# Antibody mutations against a YgiT-type zinc finger protein

This site on a bacterial YgiT-type zinc finger protein is built largely of β-strands, where charged side chains and backbone polar groups lie beside hydrophobic ones. An antibody must cover the nonpolar surface while compensating the polar groups that it takes out of water.

Target sequence: MVTTFPKETFIPEKVTYTIEVDGKLIVIENVPARVCLETGEQLFSAETVERIQQLIRNKQKPARVMEVPVFEFA

Starting antibody Fv: VH: QVQLVQSGAEVKKPGASVKVSCKASGYTFTKHNIHWVRQAPGQGLEWMGYIDPQFGTTNYHQNFKDRVTMTRDTSISTAYMELSRLRSDDTAVYYCARSLAANSLTPLMEPWGQGTTVTVSS VL: DIVMSQSPSSLSASVGDRVTITCKSSQSLYDSDFSLDALAWYQQKPGKSPKLLIYWASSRLSGVPDRFSGSGSGTDFTLTISSLQPEDFATYYCQQFYDGSTFGQGTKLEIK

The two are predicted to dock like this:
Amino acid sequence: MVTTFPKETFIPEKVTYTIEVDGKLIVIENVPARVCLETGEQLFSAETVERIQQLIRNKQKPARVMEVPVFEFA
Amino acid sequence: QVQLVQSGAEVKKPGASVKVSCKASGYTFTKHNIHWVRQAPGQGLEWMGYIDPQFGTTNYHQNFKDRVTMTRDTSISTAYMELSRLRSDDTAVYYCARSLAANSLTPLMEPWGQGTTVTVSS
Amino acid sequence: DIVMSQSPSSLSASVGDRVTITCKSSQSLYDSDFSLDALAWYQQKPGKSPKLLIYWASSRLSGVPDRFSGSGSGTDFTLTISSLQPEDFATYYCQQFYDGSTFGQGTKLEIK
């Protein structure tokens, strides 16, 4: 019996990473990742995760801010 | 199938503007940057910049920043490139191209639209 | 801008030949985040749009034949076609994606 797995091609890419912290959306640009071309799944190294955590923990001055619309589902 | 379909050929006079459209299908339009690249007759490829369709933010090459405007309409999955103050050396085929990976700032491009010929002549 | 210089500008070759195209950048394309060089190769057939062949200097996009290979690092890069096929007659472009994007001037490959 032949078992097939979905094709997964992970390539190095700089991505935009979004996370919620204390009720606020934080956007981090140019984060190194490996991205699955088929699914969009993102993999981050331990070093990258630590750097993201440092940015959040240290509350560094943002490069810019943006407004995020909030809608109610009726 | 991921597909980018561009608007038809344009003939313009010097000093005019041209707006080329690029309609995307087969993927989530807002998840991939759209790049614009042009090719003058018998010449190579020249990167013009990109738009992030989710936020509408742009990054233009220095040579075009004063004359190019890139926009999009997410409701119809369409990106636009407008080049103003046209001159004869703007005669070229203009391509749109999708970023290879979702949510990527890296300008690896696949697939490309079929190209739009813009001719600028007196 | 990072200047990309290709060599040769054109060449003629026969089916079955091994073809080598070179690309030199005005500065290193090495990306320390990935330990890879930010260089790609594209193919463009007459009257058609470009197609991506090779990314990160040596990685082949899915569906690209094994006869295409990329090599090199830093400022010096090579695209090799190990056994030329009739459908390979096209113009080939290198692209840096280290800082913005710039393309080489192209190498036209013609049938002899």
């Amino acid at each position: 019996m032949v078992t097939t797995f979905p094709k997964e091609t992970f390539i190095p890419e700089k991505v935009t990473y979004t996370i919620e912290v204390d009720g606020k959306l934080i956007v981090i640009e140019n984060v190194p990742a490996r991205v699955c071309l088929e699914t969009g799944e993102q993999l981050f190294s331990a070093e990258t995760v630590e750097r993201i955590q440092q940015l959040i923990r240290n509350k560094q001055k943002p490069a810019r801010v943006m407004e995020v619309p909030v809608f109610e589902f009726a | 199938q991921v597909q980018l379909v561009q608007s038809g050929a344009e003939v313009k006079k010097p000093g005019a503007s041209v707006k080329v459209s690029c309609k995307a299908s087969g993927y989530t339009f807002t998840k991939h940057n759209i790049h614009w690249v042009r090719q003058a007759p018998g010449q190579g490829l020249e990167w013009m910049g990109y738009i992030d369709p989710q936020f509408g933010t742009t990054n233009y090459h220095q040579n075009f920043k004063d004359r190019v405007t890139m926009t999009r309409d997410t409701s119809i999955s369409t990106a636009y490139m407008e080049l103003s103050r046209l001159r004869s050396d703007d005669t070229a085929v203009y391509y749109c191209a999708r970023s290879l990976a979702a949510n990527s700032l890296t300008p690896l491009m696949e697939p490309w639209g079929q190209g739009t010929t813009v001719t600028v002549s007196s | 801008d990072i200047v990309m210089s290709q060599s040769p500008s054109s060449l003629s070759a026969s089916v079955g030949d091994r073809v080598t195209i070179t690309c030199k950048s005005s500065q290193s394309l090495y990306d320390s985040d990935f330990s890879l060089d930010a260089l790609a190769w594209y193919q463009q057939k007459p009257g058609k749009s470009p197609k991506l062949l090779i990314y990160w200097a040596s990685s082949r996009l899915s569906g690209v034949p094994d006869r295409f290979s990329g090599s090199g690092s830093g400022t010096d890069f090579t695209l090799t076609i190990s056994s030329l096929q009739p459908e390979d007659f096209a113009t080939y472009y290198c692209q840096q994606f280290y800082d913005g994007s710039t393309f080489g001037q192209g190498t036209k490959l013609e049938i002899k």

The structures and binding outcomes described here are all predictions, with no experimental measurements behind them. H: and L: mark the antibody's heavy and light chains, and residues without a prefix belong to the target. Numbering is sequential along each chain. Each mutant was compared with its parent, the best design up to that point.

## H:T106R

Replacing H:Thr106 in CDR-H3 with arginine sharply decreased predicted affinity. The threonine had rested against Glu13, hydrogen-bonding to it and to the Lys14 backbone. The mutant could not be placed reliably on the target. Arginine might seem a natural partner for Glu13, but its length and its positive charge near Lys14 may have counted against it.

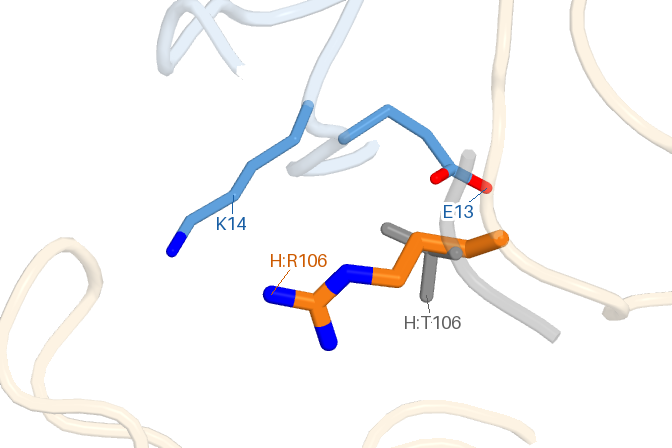
H:T106R, with the old side chain in gray, the new one in orange, and target residues Glu13 and Lys14 in blue. Dashes in these pictures mark polar contacts in a single prediction; some don't hold up in repeat predictions, and the text doesn't count them.

## H:T106Y

With tyrosine at the same position, predicted affinity decreased. The ring lay against Glu13 and Lys14 without threonine's hydrogen bonds. H:Asn103 gained contact with Val15, but the salt bridge from L:Asp31 to Lys14 disappeared, suggesting that the bulky ring disturbed the lysine's surroundings.

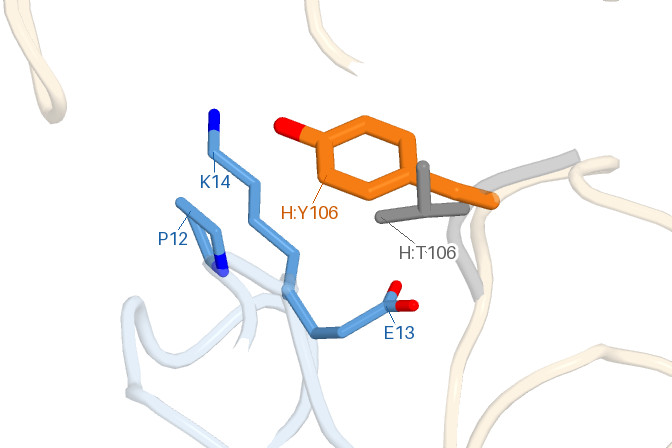
H:T106Y beside target residues Pro12, Glu13 and Lys14.

## L:F34Y

Changing L:Phe34 in CDR-L1 to tyrosine caused a large decrease in predicted affinity. Phenylalanine had covered Pro12, Glu13, Lys14, Pro32 and Ala33. An added hydroxyl may have been hard to accommodate in this parent, but without a dependable model of the complex the cause remained unclear.

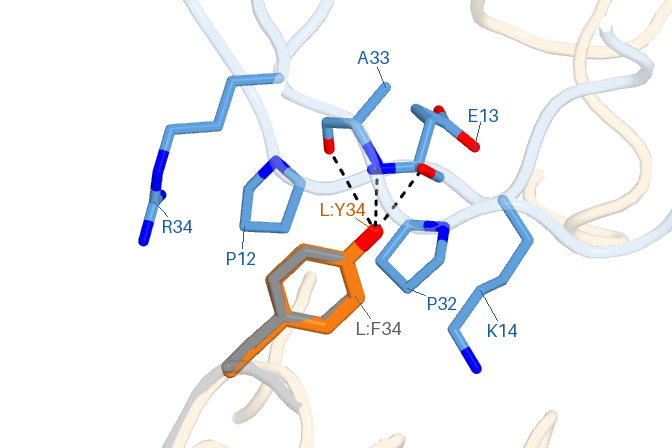
L:F34Y among target residues Pro12 to Lys14 and Pro32 to Arg34.

## H:F55L

Leucine in place of H:Phe55 in CDR-H2 left predicted affinity about the same, and the parent was retained. The ring had touched Met66, whereas leucine made no persistent contact. That hydrophobic interaction apparently contributed little.

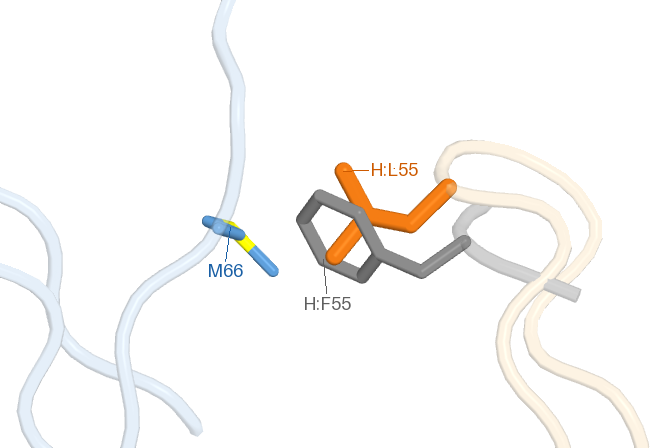
H:F55L near target residue Met66.

## H:E110D

Shortening H:Glu110 in CDR-H3 to aspartate made little difference to predicted affinity, and the mutation was not kept. Neither acid engaged the target consistently. A salt bridge appeared elsewhere, between L:Asp33 and Arg51, without evident benefit.

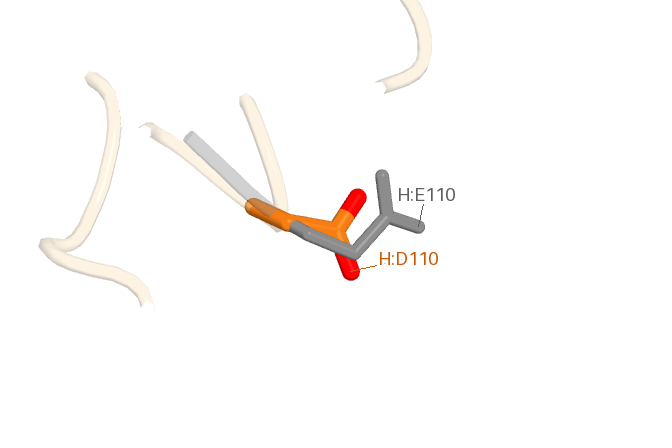
H:E110D, with no target residue close enough to be drawn.

## H:A101H

When H:Ala101 in CDR-H3 became histidine, predicted affinity decreased steeply. Alanine had fitted against Glu13 and Val35, and the mutant gave no trustworthy binding geometry. A space suited to a methyl group probably could not accept an imidazole ring.

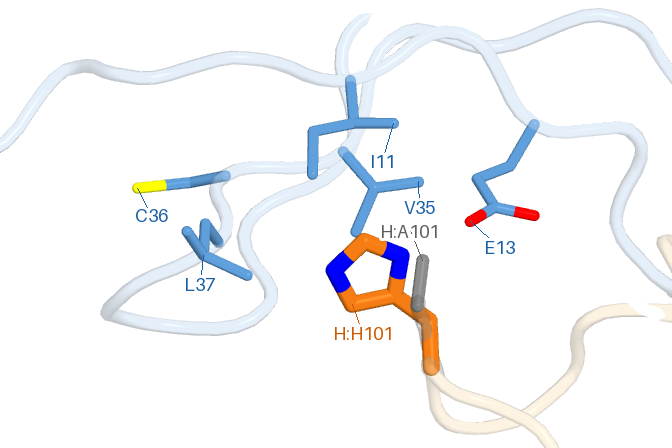
H:A101H with target residues Ile11, Glu13, Val35, Cys36 and Leu37.

## H:L100S

Serine at the neighbouring H:Leu100 decreased predicted affinity. Leucine had met Ile11 and Leu37, matching one hydrophobic surface to another. The mutant's placement was uncertain, but a short polar side chain would be expected to cover this patch poorly.

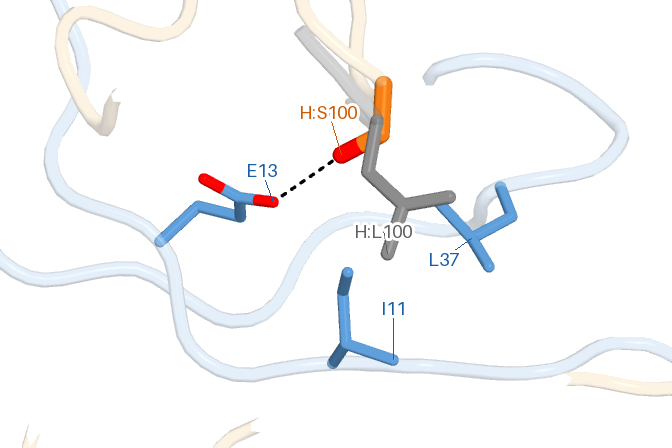
H:L100S beside target residues Ile11, Glu13 and Leu37.

## L:D31Q

Exchanging L:Asp31 in CDR-L1 for glutamine brought a decrease in predicted affinity. Aspartate had formed a salt bridge with Lys14, which the neutral amide only grazed. The lost charge pairing was the likely cause.

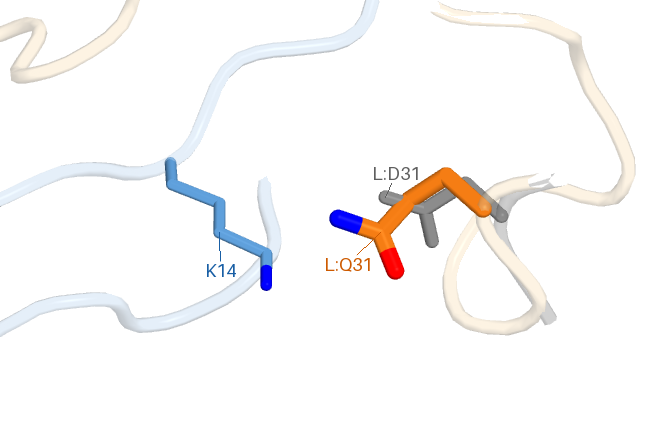
L:D31Q near target residue Lys14.

## L:D33G

Glycine at L:Asp33, in the same loop, greatly decreased predicted affinity. Aspartate had leaned on Lys14 and Pro32 and formed its own salt bridge to the lysine. No reliable complex emerged for the mutant. Removing the side chain presumably sacrificed both charge and packing, and may have loosened the loop.

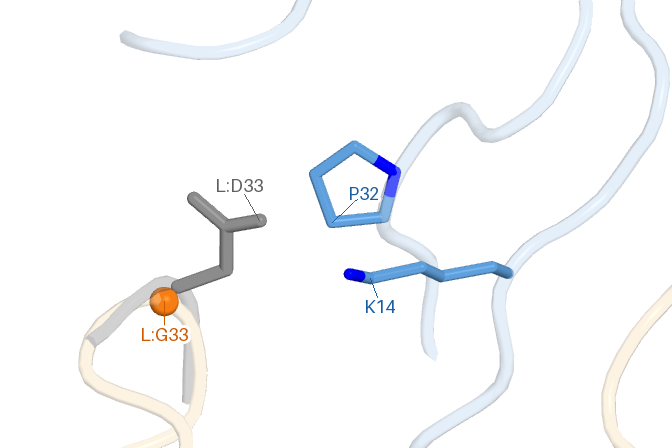
L:D33G with target residues Lys14 and Pro32.

## H:L105D

Replacing H:Leu105 in CDR-H3 with aspartate increased predicted affinity, and this mutant succeeded the starting design as parent. Leucine had lain against Glu29 and Asn30. Aspartate preserved the backbone-to-backbone hydrogen bond with Lys14 and added hydrogen bonds to Thr16 and the Asn30 backbone. This polar corner seemed better served by a hydrogen-bond acceptor than by a hydrocarbon, even with Glu29 nearby.

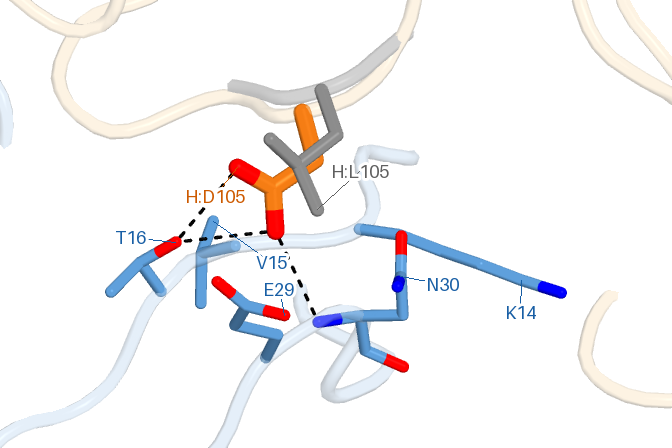
H:L105D among target residues Lys14, Val15, Thr16, Glu29 and Asn30.

## H:D52N

With H:Asp52 in CDR-H2 changed to asparagine, predicted affinity increased, making H:L105D/D52N the parent. Both residues only brushed Thr16, so the contacts did not explain the gain. One possibility is that a neutral amide cost less to shield from water than a carboxylate.

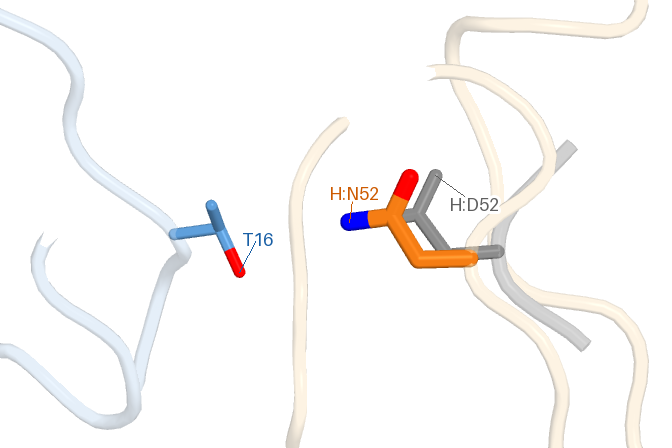
H:D52N near target residue Thr16.

## H:S104G

Trimming H:Ser104 in CDR-H3 to glycine left predicted affinity essentially unchanged, so serine stayed. Its hydrogen bond and packing with Glu13 gave way to glancing contact with Glu13 and Lys14. H:Ala101 also lost contact with Glu13, and H:Thr106 lost its bond to the Lys14 backbone. In possible compensation, H:Asn103 hydrogen-bonded to Gln42, and H:Asp105 settled against Lys14 and Val15.

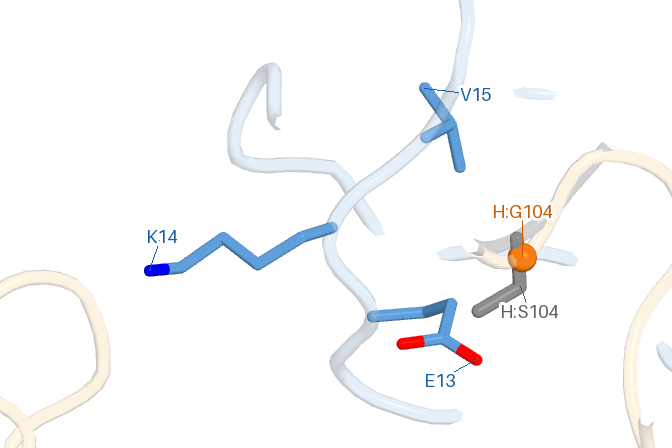
H:S104G beside target residues Glu13, Lys14 and Val15.

## H:T106L

Leucine at H:Thr106 produced an increase in predicted affinity, and the parent became H:L105D/D52N/T106L. Leucine nestled against Glu13 and Lys14, giving up threonine's hydrogen bonds. The packing of H:Ser104 against Glu13 and a hydrogen bond from L:Ser62 to Lys7 were also lost.

Glutamate and lysine have hydrocarbon stems beneath their charged tips, and leucine may have covered these well. Tyrosine had touched the same residues in an earlier parent but cost the L:Asp31 salt bridge, which survived here. Moderate size and a lack of charge could therefore explain why leucine fared differently from tyrosine and arginine.

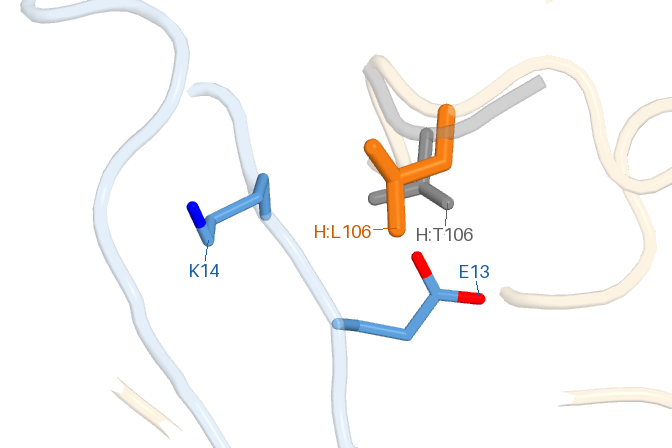
H:T106L with target residues Glu13 and Lys14.

## H:L100I

When H:Leu100 became isoleucine, predicted affinity held steady, and leucine was kept. Both isomers contacted Ile11 and Leu37. Taken with the serine mutant, this suggested that hydrophobic bulk mattered more than where the side chain branched.

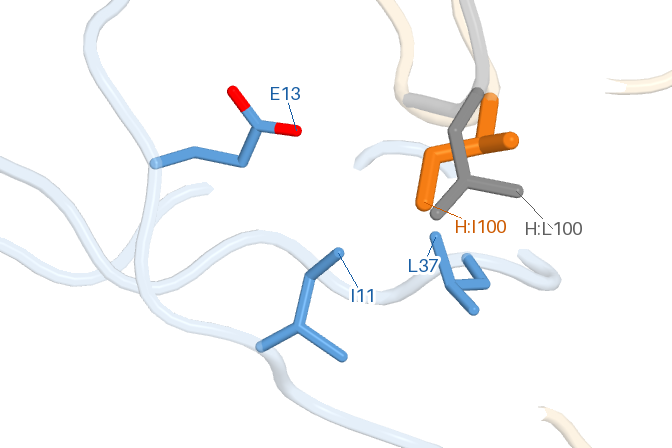
H:L100I beside target residues Ile11, Glu13 and Leu37.

## H:D105P

Proline in place of H:Asp105 decreased predicted affinity severely. In the parent, aspartate had hydrogen-bonded to Thr16 and to the backbones of Lys14, Thr16 and Asn30. The mutant's binding geometry was unresolved. Proline lacks both the carboxylate and a backbone NH, and it restricts loop shape, so it probably could not sustain this network.

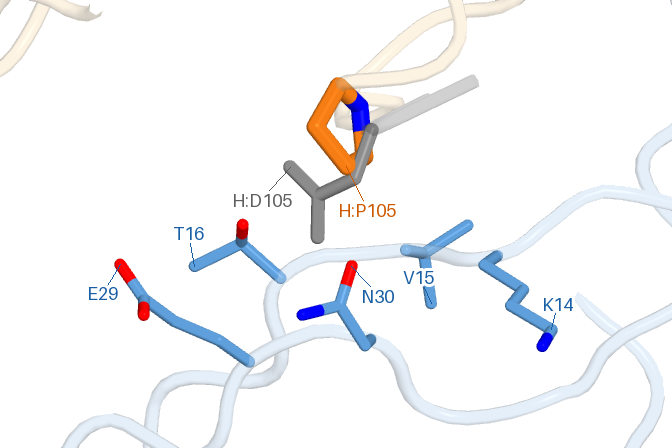
H:D105P among target residues Lys14, Val15, Thr16, Glu29 and Asn30.

## H:F55L in H:L105D/D52N/T106L

Repeating H:F55L in this parent had no appreciable effect on predicted affinity, and phenylalanine remained. The ring now reached Val27 as well as Met66, and leucine preserved those contacts, while H:Asp105 gained contact with Val15. Either hydrophobic side chain appeared adequate.

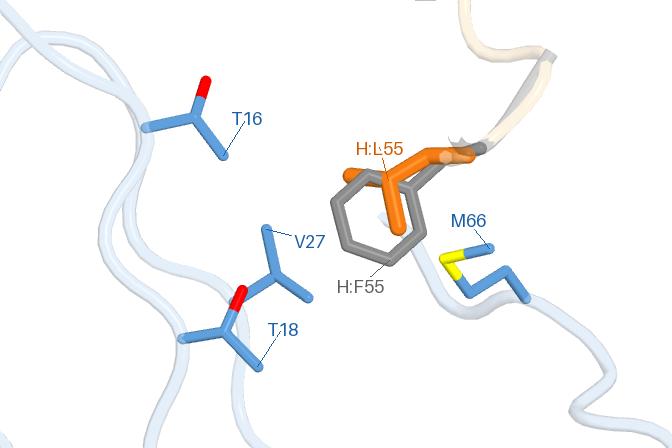
H:F55L with target residues Thr16, Thr18, Val27 and Met66.

## L:L36I

Swapping L:Leu36 in CDR-L1 for isoleucine left predicted affinity much as it was, and the parent stood. Each side chain rested on Pro12, whose nonpolar ring seemed to accept either shape.

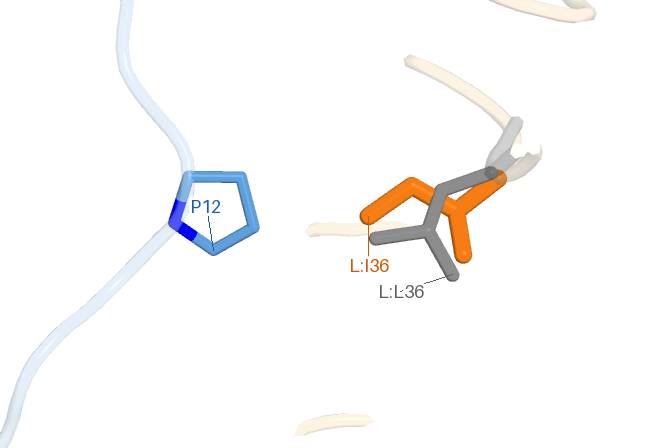
L:L36I near target residue Pro12.

## L:F34Y in H:L105D/D52N/T106L

When L:F34Y was made in this parent, predicted affinity was about unchanged, and the mutation was not carried forward. Tyrosine still covered Pro12, Glu13, Lys14 and Pro32. It traded packing against Ala33 for contact with Arg34 and hydrogen-bonded to the Glu13 and Ala33 backbones.

The same mutation had been very costly in the starting design. The heavy-chain mutations may together have made the interface more tolerant, although no mutant isolated which was responsible.

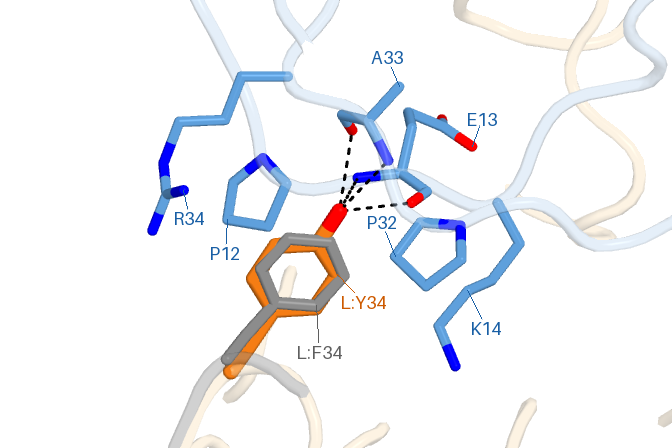
L:F34Y among target residues Pro12 to Lys14 and Pro32 to Arg34.

## The final design and what the target wants

The best design was H:L105D/D52N/T106L with the original light chain. It showed a large increase in predicted affinity over the start, and its interface was modelled with confidence.

Final sequence: VH: QVQLVQSGAEVKKPGASVKVSCKASGYTFTKHNIHWVRQAPGQGLEWMGYINPQFGTTNYHQNFKDRVTMTRDTSISTAYMELSRLRSDDTAVYYCARSLAANSDLPLMEPWGQGTTVTVSS VL: DIVMSQSPSSLSASVGDRVTITCKSSQSLYDSDFSLDALAWYQQKPGKSPKLLIYWASSRLSGVPDRFSGSGSGTDFTLTISSLQPEDFATYYCQQFYDGSTFGQGTKLEIK

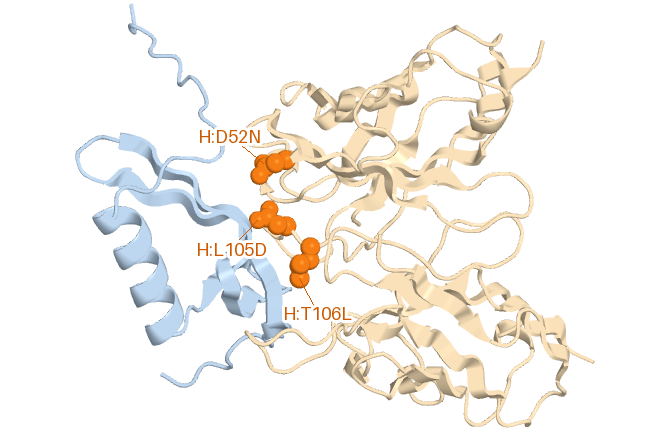
The final complex, with the target in pale blue, the antibody in pale orange, and side chains that differ from the start as orange spheres.

The predictions favored a binder that followed the target strand from Ile11 to Thr16, with H:Asn103 and H:Asp105 pairing backbone to backbone with it. In CDR-H3, they favored a branched hydrophobic residue at H:100 for Ile11 and Leu37, a small one at H:101, aspartate at H:105 for Thr16 and Asn30, and leucine at H:106 across Glu13 and Lys14. In CDR-H2, they preferred asparagine to aspartate at H:52.

On the light chain, the predictions favored acids at L:31 and L:33 to pair with Lys14. The broad aromatic contact at L:34 was safest as phenylalanine, since tolerance of tyrosine depended on the parent. Positions H:55, H:104, H:110 and L:36 accepted the modest changes tried.

The predictions argued against arginine or tyrosine at H:106, histidine at H:101, a small polar residue at H:100, proline at H:105, and the removal of either light-chain acid beside Lys14.